# Nanobody substitutions against a DUF4258 domain-containing protein

The target is a DUF4258 domain-containing protein.

Target sequence: MIYFQVKTPLGFFVSTTRAYWNRIITLKHPSMRGSEDNVQKTLSYPDEIRRSRQDKNVLLFYKRYGSIFICVVIRWHNNRGFIITTYKTTKIKEGESIWQK

Starting nanobody, numbered sequentially along the chain: QVQLVESGGGLVQAGGSLRLSCAASESLSKQLTYGWFRQAPGPEREFVATINLVFDRTYYRNSVKGRFTISRDNAKNTVYLQMNNMKPEDTAVYYCAATRGLTRDKAEEFAYWGQGTQVTVSS

Predicted starting complex, target first:
Amino acid sequence: MIYFQVKTPLGFFVSTTRAYWNRIITLKHPSMRGSEDNVQKTLSYPDEIRRSRQDKNVLLFYKRYGSIFICVVIRWHNNRGFIITTYKTTKIKEGESIWQK
Amino acid sequence: QVQLVESGGGLVQAGGSLRLSCAASESLSKQLTYGWFRQAPGPEREFVATINLVFDRTYYRNSVKGRFTISRDNAKNTVYLQMNNMKPEDTAVYYCAATRGLTRDKAEEFAYWGQGTQVTVSS
């Protein structure tokens, strides 16, 4: 069951489920609890999109929020994206840039 | 603002082969999807083939699957369409197109277009 879904500037939709979002905020990155709106904005209006150097089916969406970035990591499959993880960071270090605002 | 220039069109007999080239004025990596569309007499450009450079995925119109192959050469900034076992219904002006999106087959999602090259298949 889809919790939320947004269209990215690359033209495909990215989604997550309630269950998987709960795994992210309870097990992976508790600091992202309550950040659903910012995650959706990061996917819809990123400042930069990068392709992971370690998994070519993975994209990283970055958007600046003051002194930090939110990164949303998605796996692309069959012209759809699924959120793998999301976190806050002070630097953009991973991936090859493929799209800039 | 990439510029795209097609070449390699011409006259070929049915069953023959032809390779189209699309030279880009900048690195292919500046766009995410390249494609070939064609237009016979009529108002709309018909999807032929696209290649997604981020995930190396190719998509083909059903009527050309197995006969046509889209490919690229990053060093030459060129995208190709190899057309084998050509049929009279393949006769058209062929257009190269590019976009910063990841799309399959929708002409309206492509931002940059070449001028076209005529391909004519005789019986």

Every structure and binding effect described here was computed, and none was measured.

## Design 1

L53→D, R57→V and R100→Y together were predicted to weaken binding, and the variant could not be placed reliably on the target. In the starting nanobody, CDR3 residue R100 hydrogen-bonded to the backbone of target Q100. In CDR2, L53 grazed target R51, while R57 grazed target N57 and W76. Losing the arginine's hydrogen bond may have mattered, but the substitutions could not be judged separately.

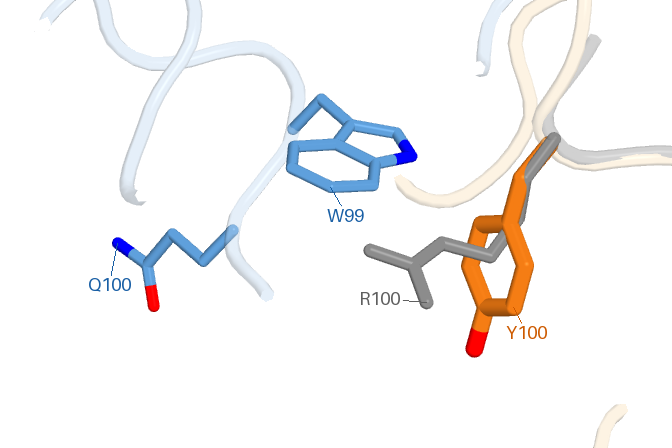
R100→Y, overlaid on the earlier pose near target W99 and Q100, with the old side chain gray, the new one orange and target residues blue. Throughout, dashed lines are the polar contacts of just the one model drawn; the text follows the consensus of the predictions, so the two can differ.

## Design 2

With R100→M alone, the modelled interface deteriorated and its geometry became uncertain. Methionine is long and flexible like arginine, but its side chain cannot donate a hydrogen bond to the backbone of target Q100. That suggests the starting nanobody relied on the polar tip of R100.

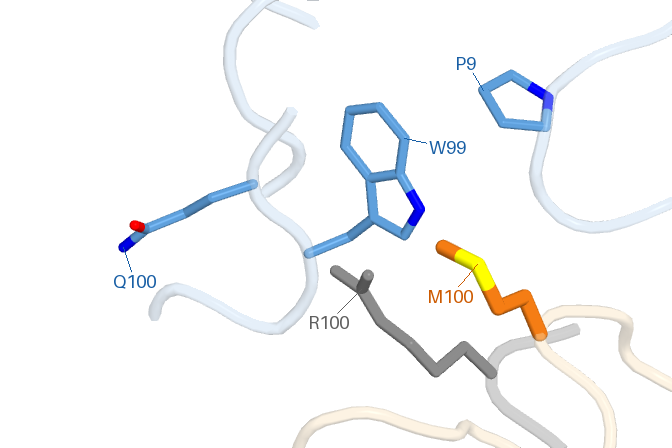
R100→M beside target P9, W99 and Q100.

## Design 3

V54→P in CDR2 was predicted to destabilize the complex, leaving no dependable pose. The valine had rested against target I98 while its backbone hydrogen-bonded to target R51. Proline's ring restricts the backbone and may have forced the loop out of the shape those contacts needed.

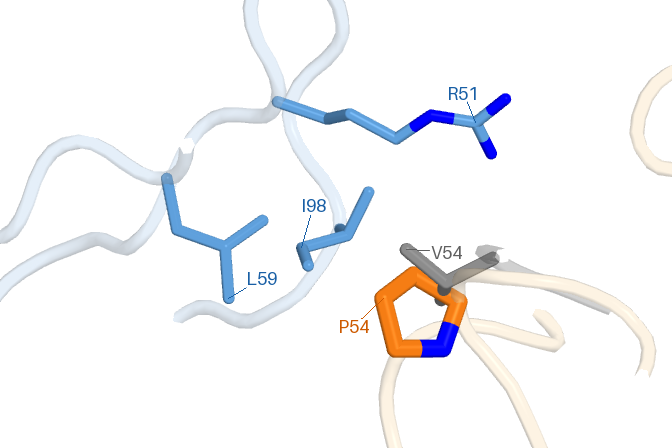
V54→P with target R51, L59 and I98.

## Design 4

The CDR3 substitution L102→E was predicted to weaken binding, and no convincing arrangement emerged. The leucine had lain against target L10 and F12, with a hydrogen bond between its backbone and that of L10. Burying a carboxylate among such nonpolar side chains is costly, which probably explains the result. The starting nanobody remained the running best.

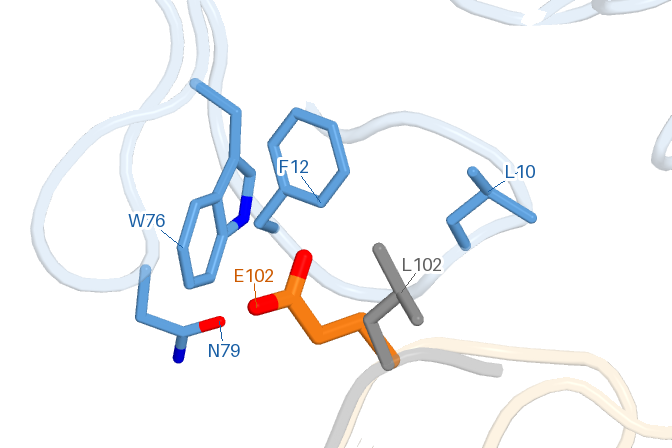
L102→E, overlaid on the earlier pose near target L10, F12, W76 and N79.

## Design 5

L102→M improved the modelled interface greatly. Methionine kept the backbone hydrogen bond and the contacts with target L10 and F12, and it also reached target W76. Its longer, unbranched side chain seemed to fill this hydrophobic patch better than leucine's. In CDR2, F55 traded contact with target K56 for contact with R51. This became the running best.

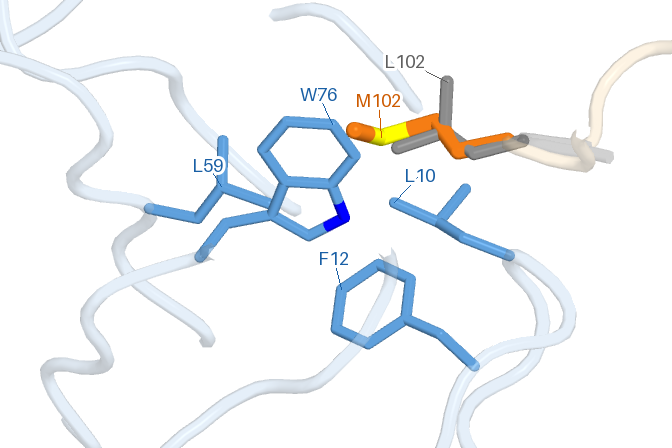
L102→M among target L10, F12, L59 and W76.

## Design 6

Combining F55→Y, R57→S and R104→Y was predicted to destabilize the complex severely. Binder F55 had touched target R51, N57, L59 and W76. Tyrosine kept R51 and W76 and gained K56, including a hydrogen bond to its backbone, but lost N57 and L59. Serine gave up binder R57's hydrogen bond to target N57 and its contact with W76.

In CDR3, Y104 settled against target N79 and R100 met W99, while M102 lost its side-chain contact with L10. The losses apparently outweighed the gains, though no single substitution could be blamed.

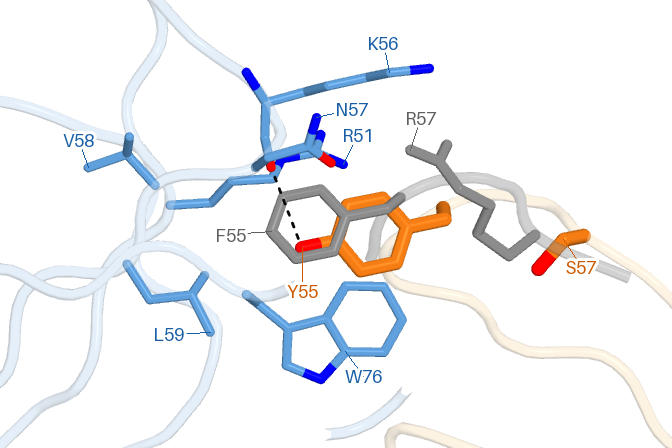
F55→Y and R57→S with target R51, K56, N57, V58, L59 and W76.

## Design 7

The modelled interface deteriorated sharply with M102→P, to the point that the nanobody's position was unclear. Proline lacks a backbone NH and stiffens the chain, so it may have disrupted the backbone pairing with target L10. It is also too short to match methionine's reach across target F12 and W76.

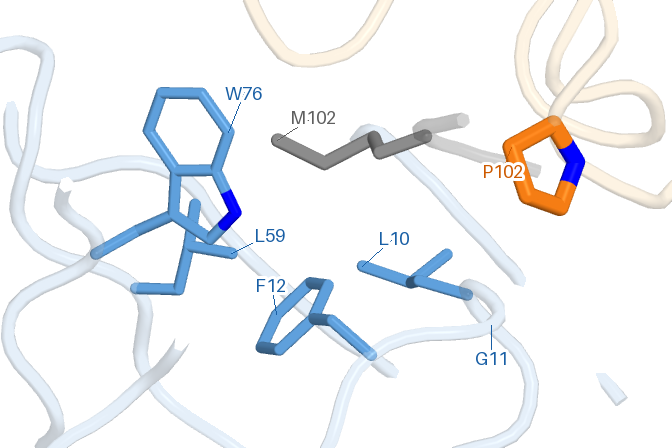
M102→P near target L10, G11, F12, L59 and W76.

## Design 8

T103→I in CDR3 was predicted to strengthen binding. The threonine had made no consistent contact with the target, and isoleucine only brushed target L10 and G11. Extra nonpolar surface beside M102 may have helped, although such light contact does not fully explain the gain. The running best now carried M102 and I103.

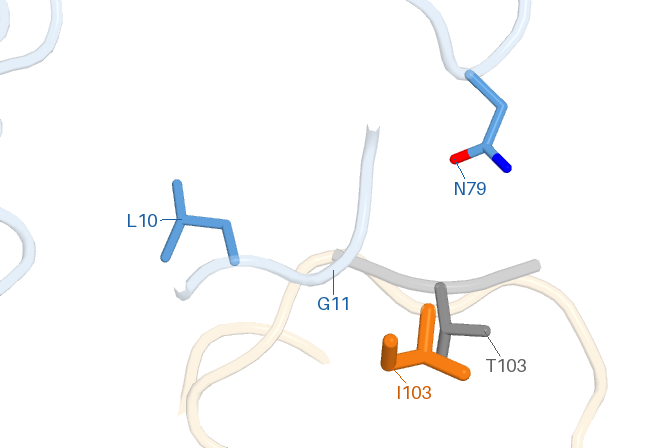
T103→I beside target L10, G11 and N79.

## Design 9

A large weakening of binding was predicted for F55→L. Leucine kept target W76 and picked up K56, but lost R51, N57 and L59, and binder R57 also came away from W76. CDR3 gained backbone hydrogen bonds from M102 to target W76 and from R104 to N79, and I103 closed on G11, yet these did not compensate. The site seemed to need phenylalanine's broad ring as well as its hydrophobicity.

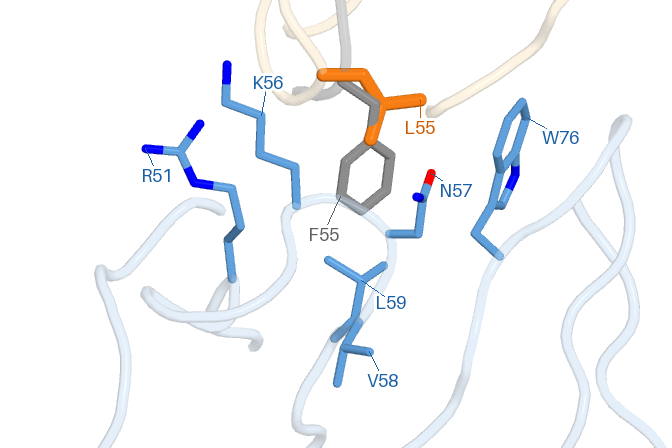
F55→L with target R51, K56, N57, V58, L59 and W76.

## Design 10

G101→R left the modelled interface essentially unchanged. The CDR3 glycine had only skimmed target L10. Arginine made fuller contact with it, but brought a positive charge close to target K7. Better packing and charge repulsion may have cancelled out, and the substitution was not carried forward.

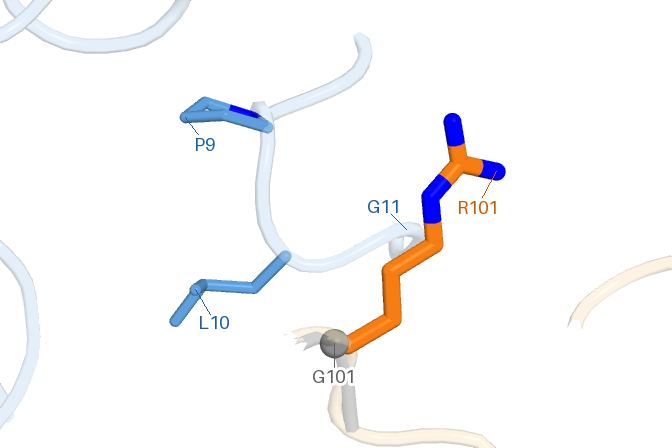
G101→R next to target P9, L10 and G11.

## Design 11

N52→R in CDR2 was predicted to destabilize the complex greatly, and no trustworthy pose was found. The asparagine had been in only faint contact with target W76, so lost contacts explain little. A much longer, charged side chain may have crowded the interface or disturbed the loop.

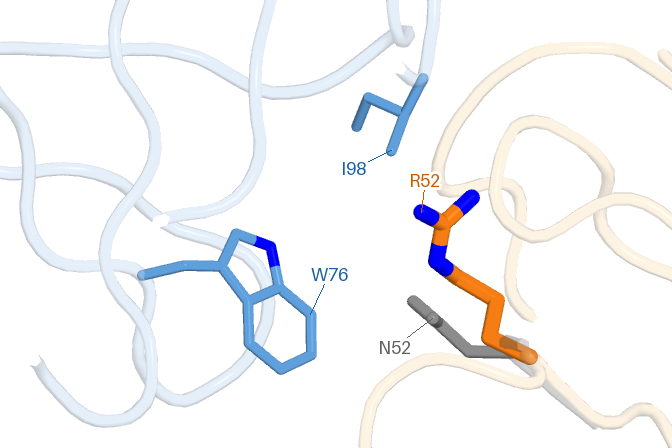
N52→R, overlaid on the earlier pose near target W76 and I98.

## Design 12

With F55→I, R57→L and G101→D, the modelled interface deteriorated badly and the binding mode was unresolved. The variant removed the ring that spanned target R51, N57, L59 and W76, replaced the arginine lying on W76, and added a negative charge near nonpolar target L10. Design 9 made the lost ring a plausible cause, but any of the substitutions could have contributed.

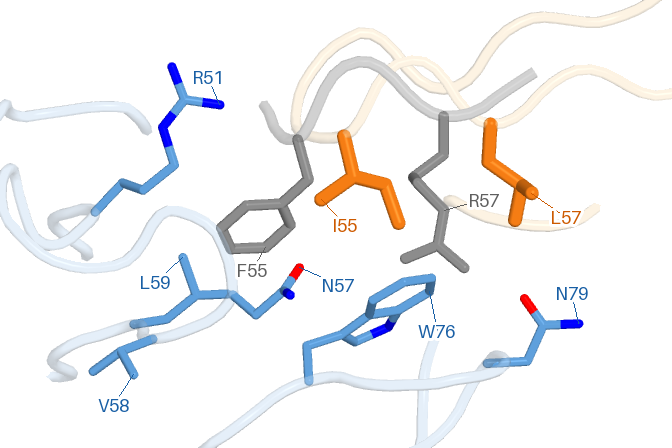
F55→I and R57→L with target R51, N57, V58, L59, W76 and N79.

## Design 13

L32→F in CDR1 was predicted to weaken binding drastically, with no reliable placement of the nanobody. The leucine had been nestled against target L10 and I98. A larger, more rigid ring may not have fitted there with the surrounding residues as they were.

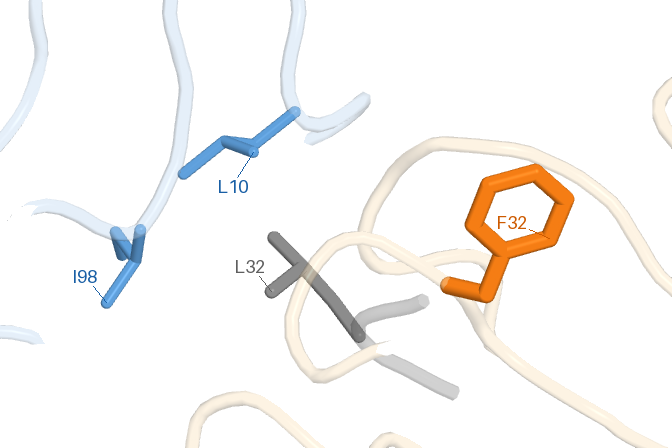
L32→F with target L10 and I98.

## Design 14

L32→F, G101→T and R104→I together were predicted to stabilize the complex. F32 kept target L10 and met W99 in place of I98, while T101 sat against target L10 and G11. Binder R104 had lacked a stable partner, but I104 rested on target W76 and N78, and its backbone hydrogen-bonded to N79. Binder N52 and Y59 also closed on W76, and I103 on G11.

Since L32→F alone had been strongly unfavorable, its effect evidently depended on the accompanying substitutions, which perhaps let CDR3 sit differently. The credit belonged to the combination, and all three entered the running best.

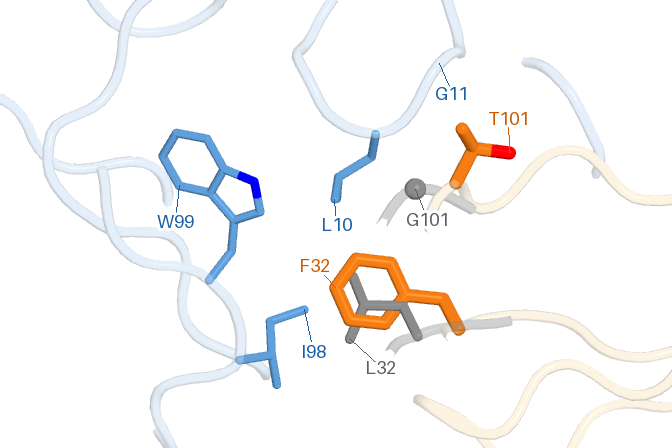
L32→F and G101→T with target L10, G11, I98 and W99.

## Design 15

The modelled interface deteriorated with T101→N. Asparagine still touched target L10 and G11, so the contacts did not account for the difference. In this version of CDR3, threonine's branched shape and methyl group may have suited L10 better than a polar amide.

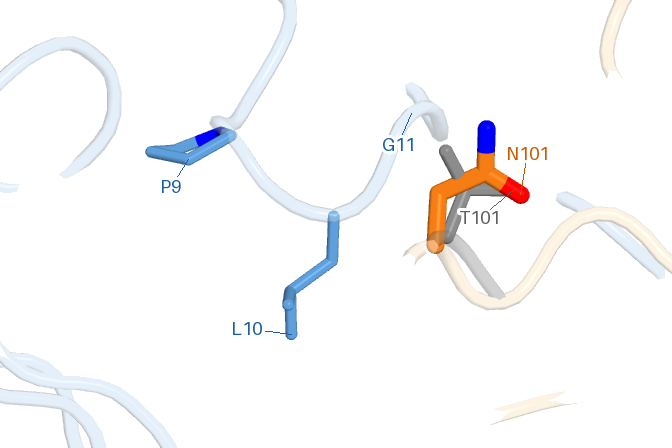
T101→N beside target P9, L10 and G11.

## Design 16

F55→L, now made in the design 14 background, was predicted to destabilize the complex greatly. Phenylalanine had spanned target R51, N57, V58, L59 and W76, and leucine retained only W76. Binder N52 and R57 lost W76, and V54 no longer leaned on target R51. The ring appeared to help seat the rest of CDR2.

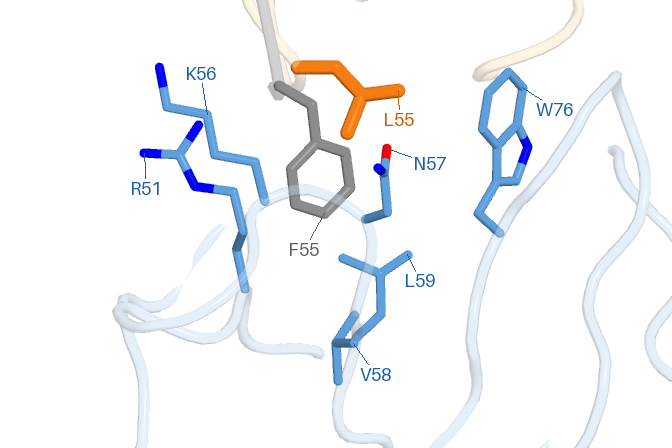
F55→L among target R51, K56, N57, V58, L59 and W76.

## Design 17

The combination of V54→L, F55→M and I103→T was predicted to weaken binding by a wide margin. L54 preserved the valine's contacts with target R51 and I98, but M55 held only target L59 and W76. T103 lost the isoleucine's contacts with target G11, F12 and N79.

Binder I104 gained packing against N79, whereas F32 left target W99, and N52 and Y59 left W76. The substitutions at 55 and 103 were the likelier causes, though neither was isolated here.

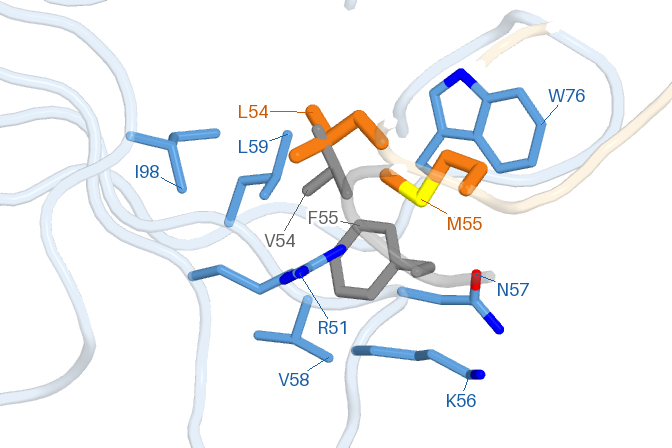
F55→M and V54→L with target R51, K56, N57, V58, L59, W76 and I98.

## Design 18

L53→N, I103→T and K106→R made the modelled interface deteriorate steeply. Binder positions 53 and 106 stayed in marginal contact with target R51 and N79, respectively. T103 lost target G11 and F12 and merely grazed N79. Binder I104 drew closer to N79 but left target W76, as did N52 and R57. The loss of I103 fitted the lesson of design 8, although the other substitutions could also have mattered.

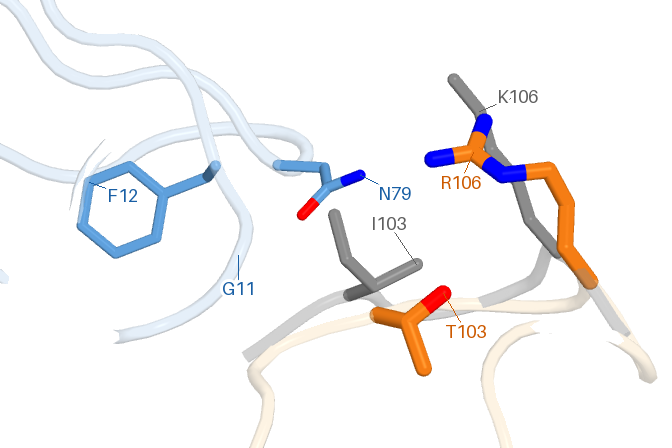
I103→T and K106→R near target G11, F12 and N79.

## Design 19

For L53→G, the prediction was a strongly destabilized complex. The leucine had only brushed target R51, and glycine made no lasting contact. The wider interface shifted: binder F32 lost target L10 and W99, and F55 lost V58. Binder K30 formed a salt bridge with target E96, and Q31 touched I98 and hydrogen-bonded to its backbone, but these gains were not enough. L53 may have supported the shape of CDR2, which a flexible glycine would loosen.

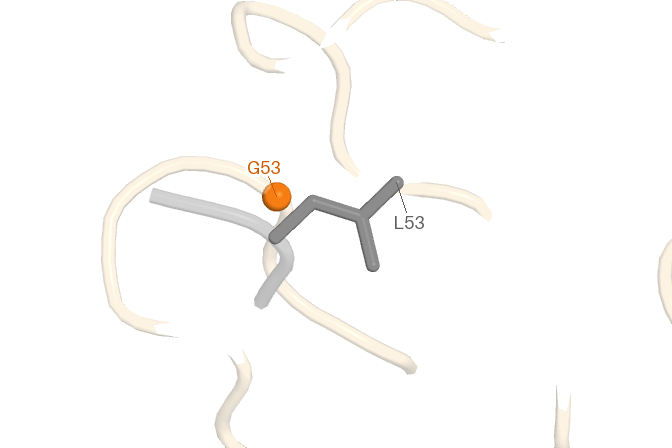
L53→G, with no target residue close enough to be drawn.

## The best design and what the predictions favor

Design 14 was the best overall, carrying L32→F, G101→T, L102→M, T103→I and R104→I. It was predicted to bind far more strongly than the starting nanobody, with a confidently modelled interface.

Final sequence: QVQLVESGGGLVQAGGSLRLSCAASESLSKQFTYGWFRQAPGPEREFVATINLVFDRTYYRNSVKGRFTISRDNAKNTVYLQMNNMKPEDTAVYYCAATRTMIIDKAEEFAYWGQGTQVTVSS

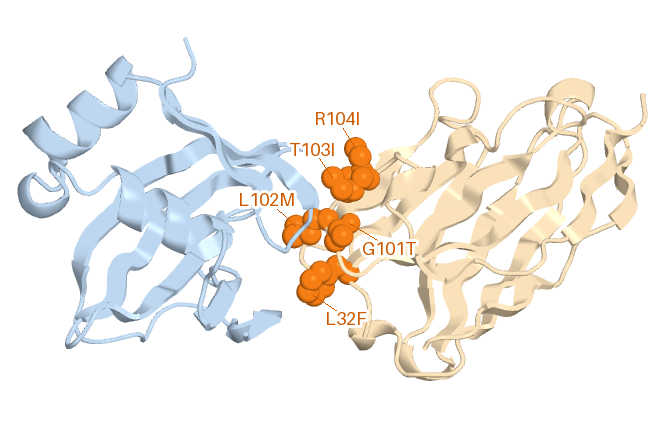
The final complex, with the target pale blue, the nanobody pale orange and the side chains that differ from the start as orange spheres.

The predictions favor covering the target's hydrophobic surface at L10, F12, L59 and W76 from both CDR2 and CDR3. In CDR2, that means phenylalanine at 55, where no tested replacement appeared in a design that did as well. Around it, V54 bonds through its backbone to target R51, while N52, R57 and Y59 gather on target W76. Binder L53 is worth keeping despite its slight contact.

In CDR3, they favor a long, flexible, nonpolar methionine at 102, with its backbone paired to target L10, and isoleucine at 103 against target G11, F12 and N79. T101, I104 and CDR1's F32 are supported as a set, with threonine preferred to asparagine at 101. Target N79 offers hydrogen bonds to the backbone of binder I104 and to D105. Binder R100 mattered in the starting nanobody, though it was not among the final design's main contacts.

The predictions argue against proline at 54 or 102, a negative charge at 102, arginine at 52, glycine at 53, smaller aliphatic side chains at 55, and F32 without its accompanying CDR3 substitutions.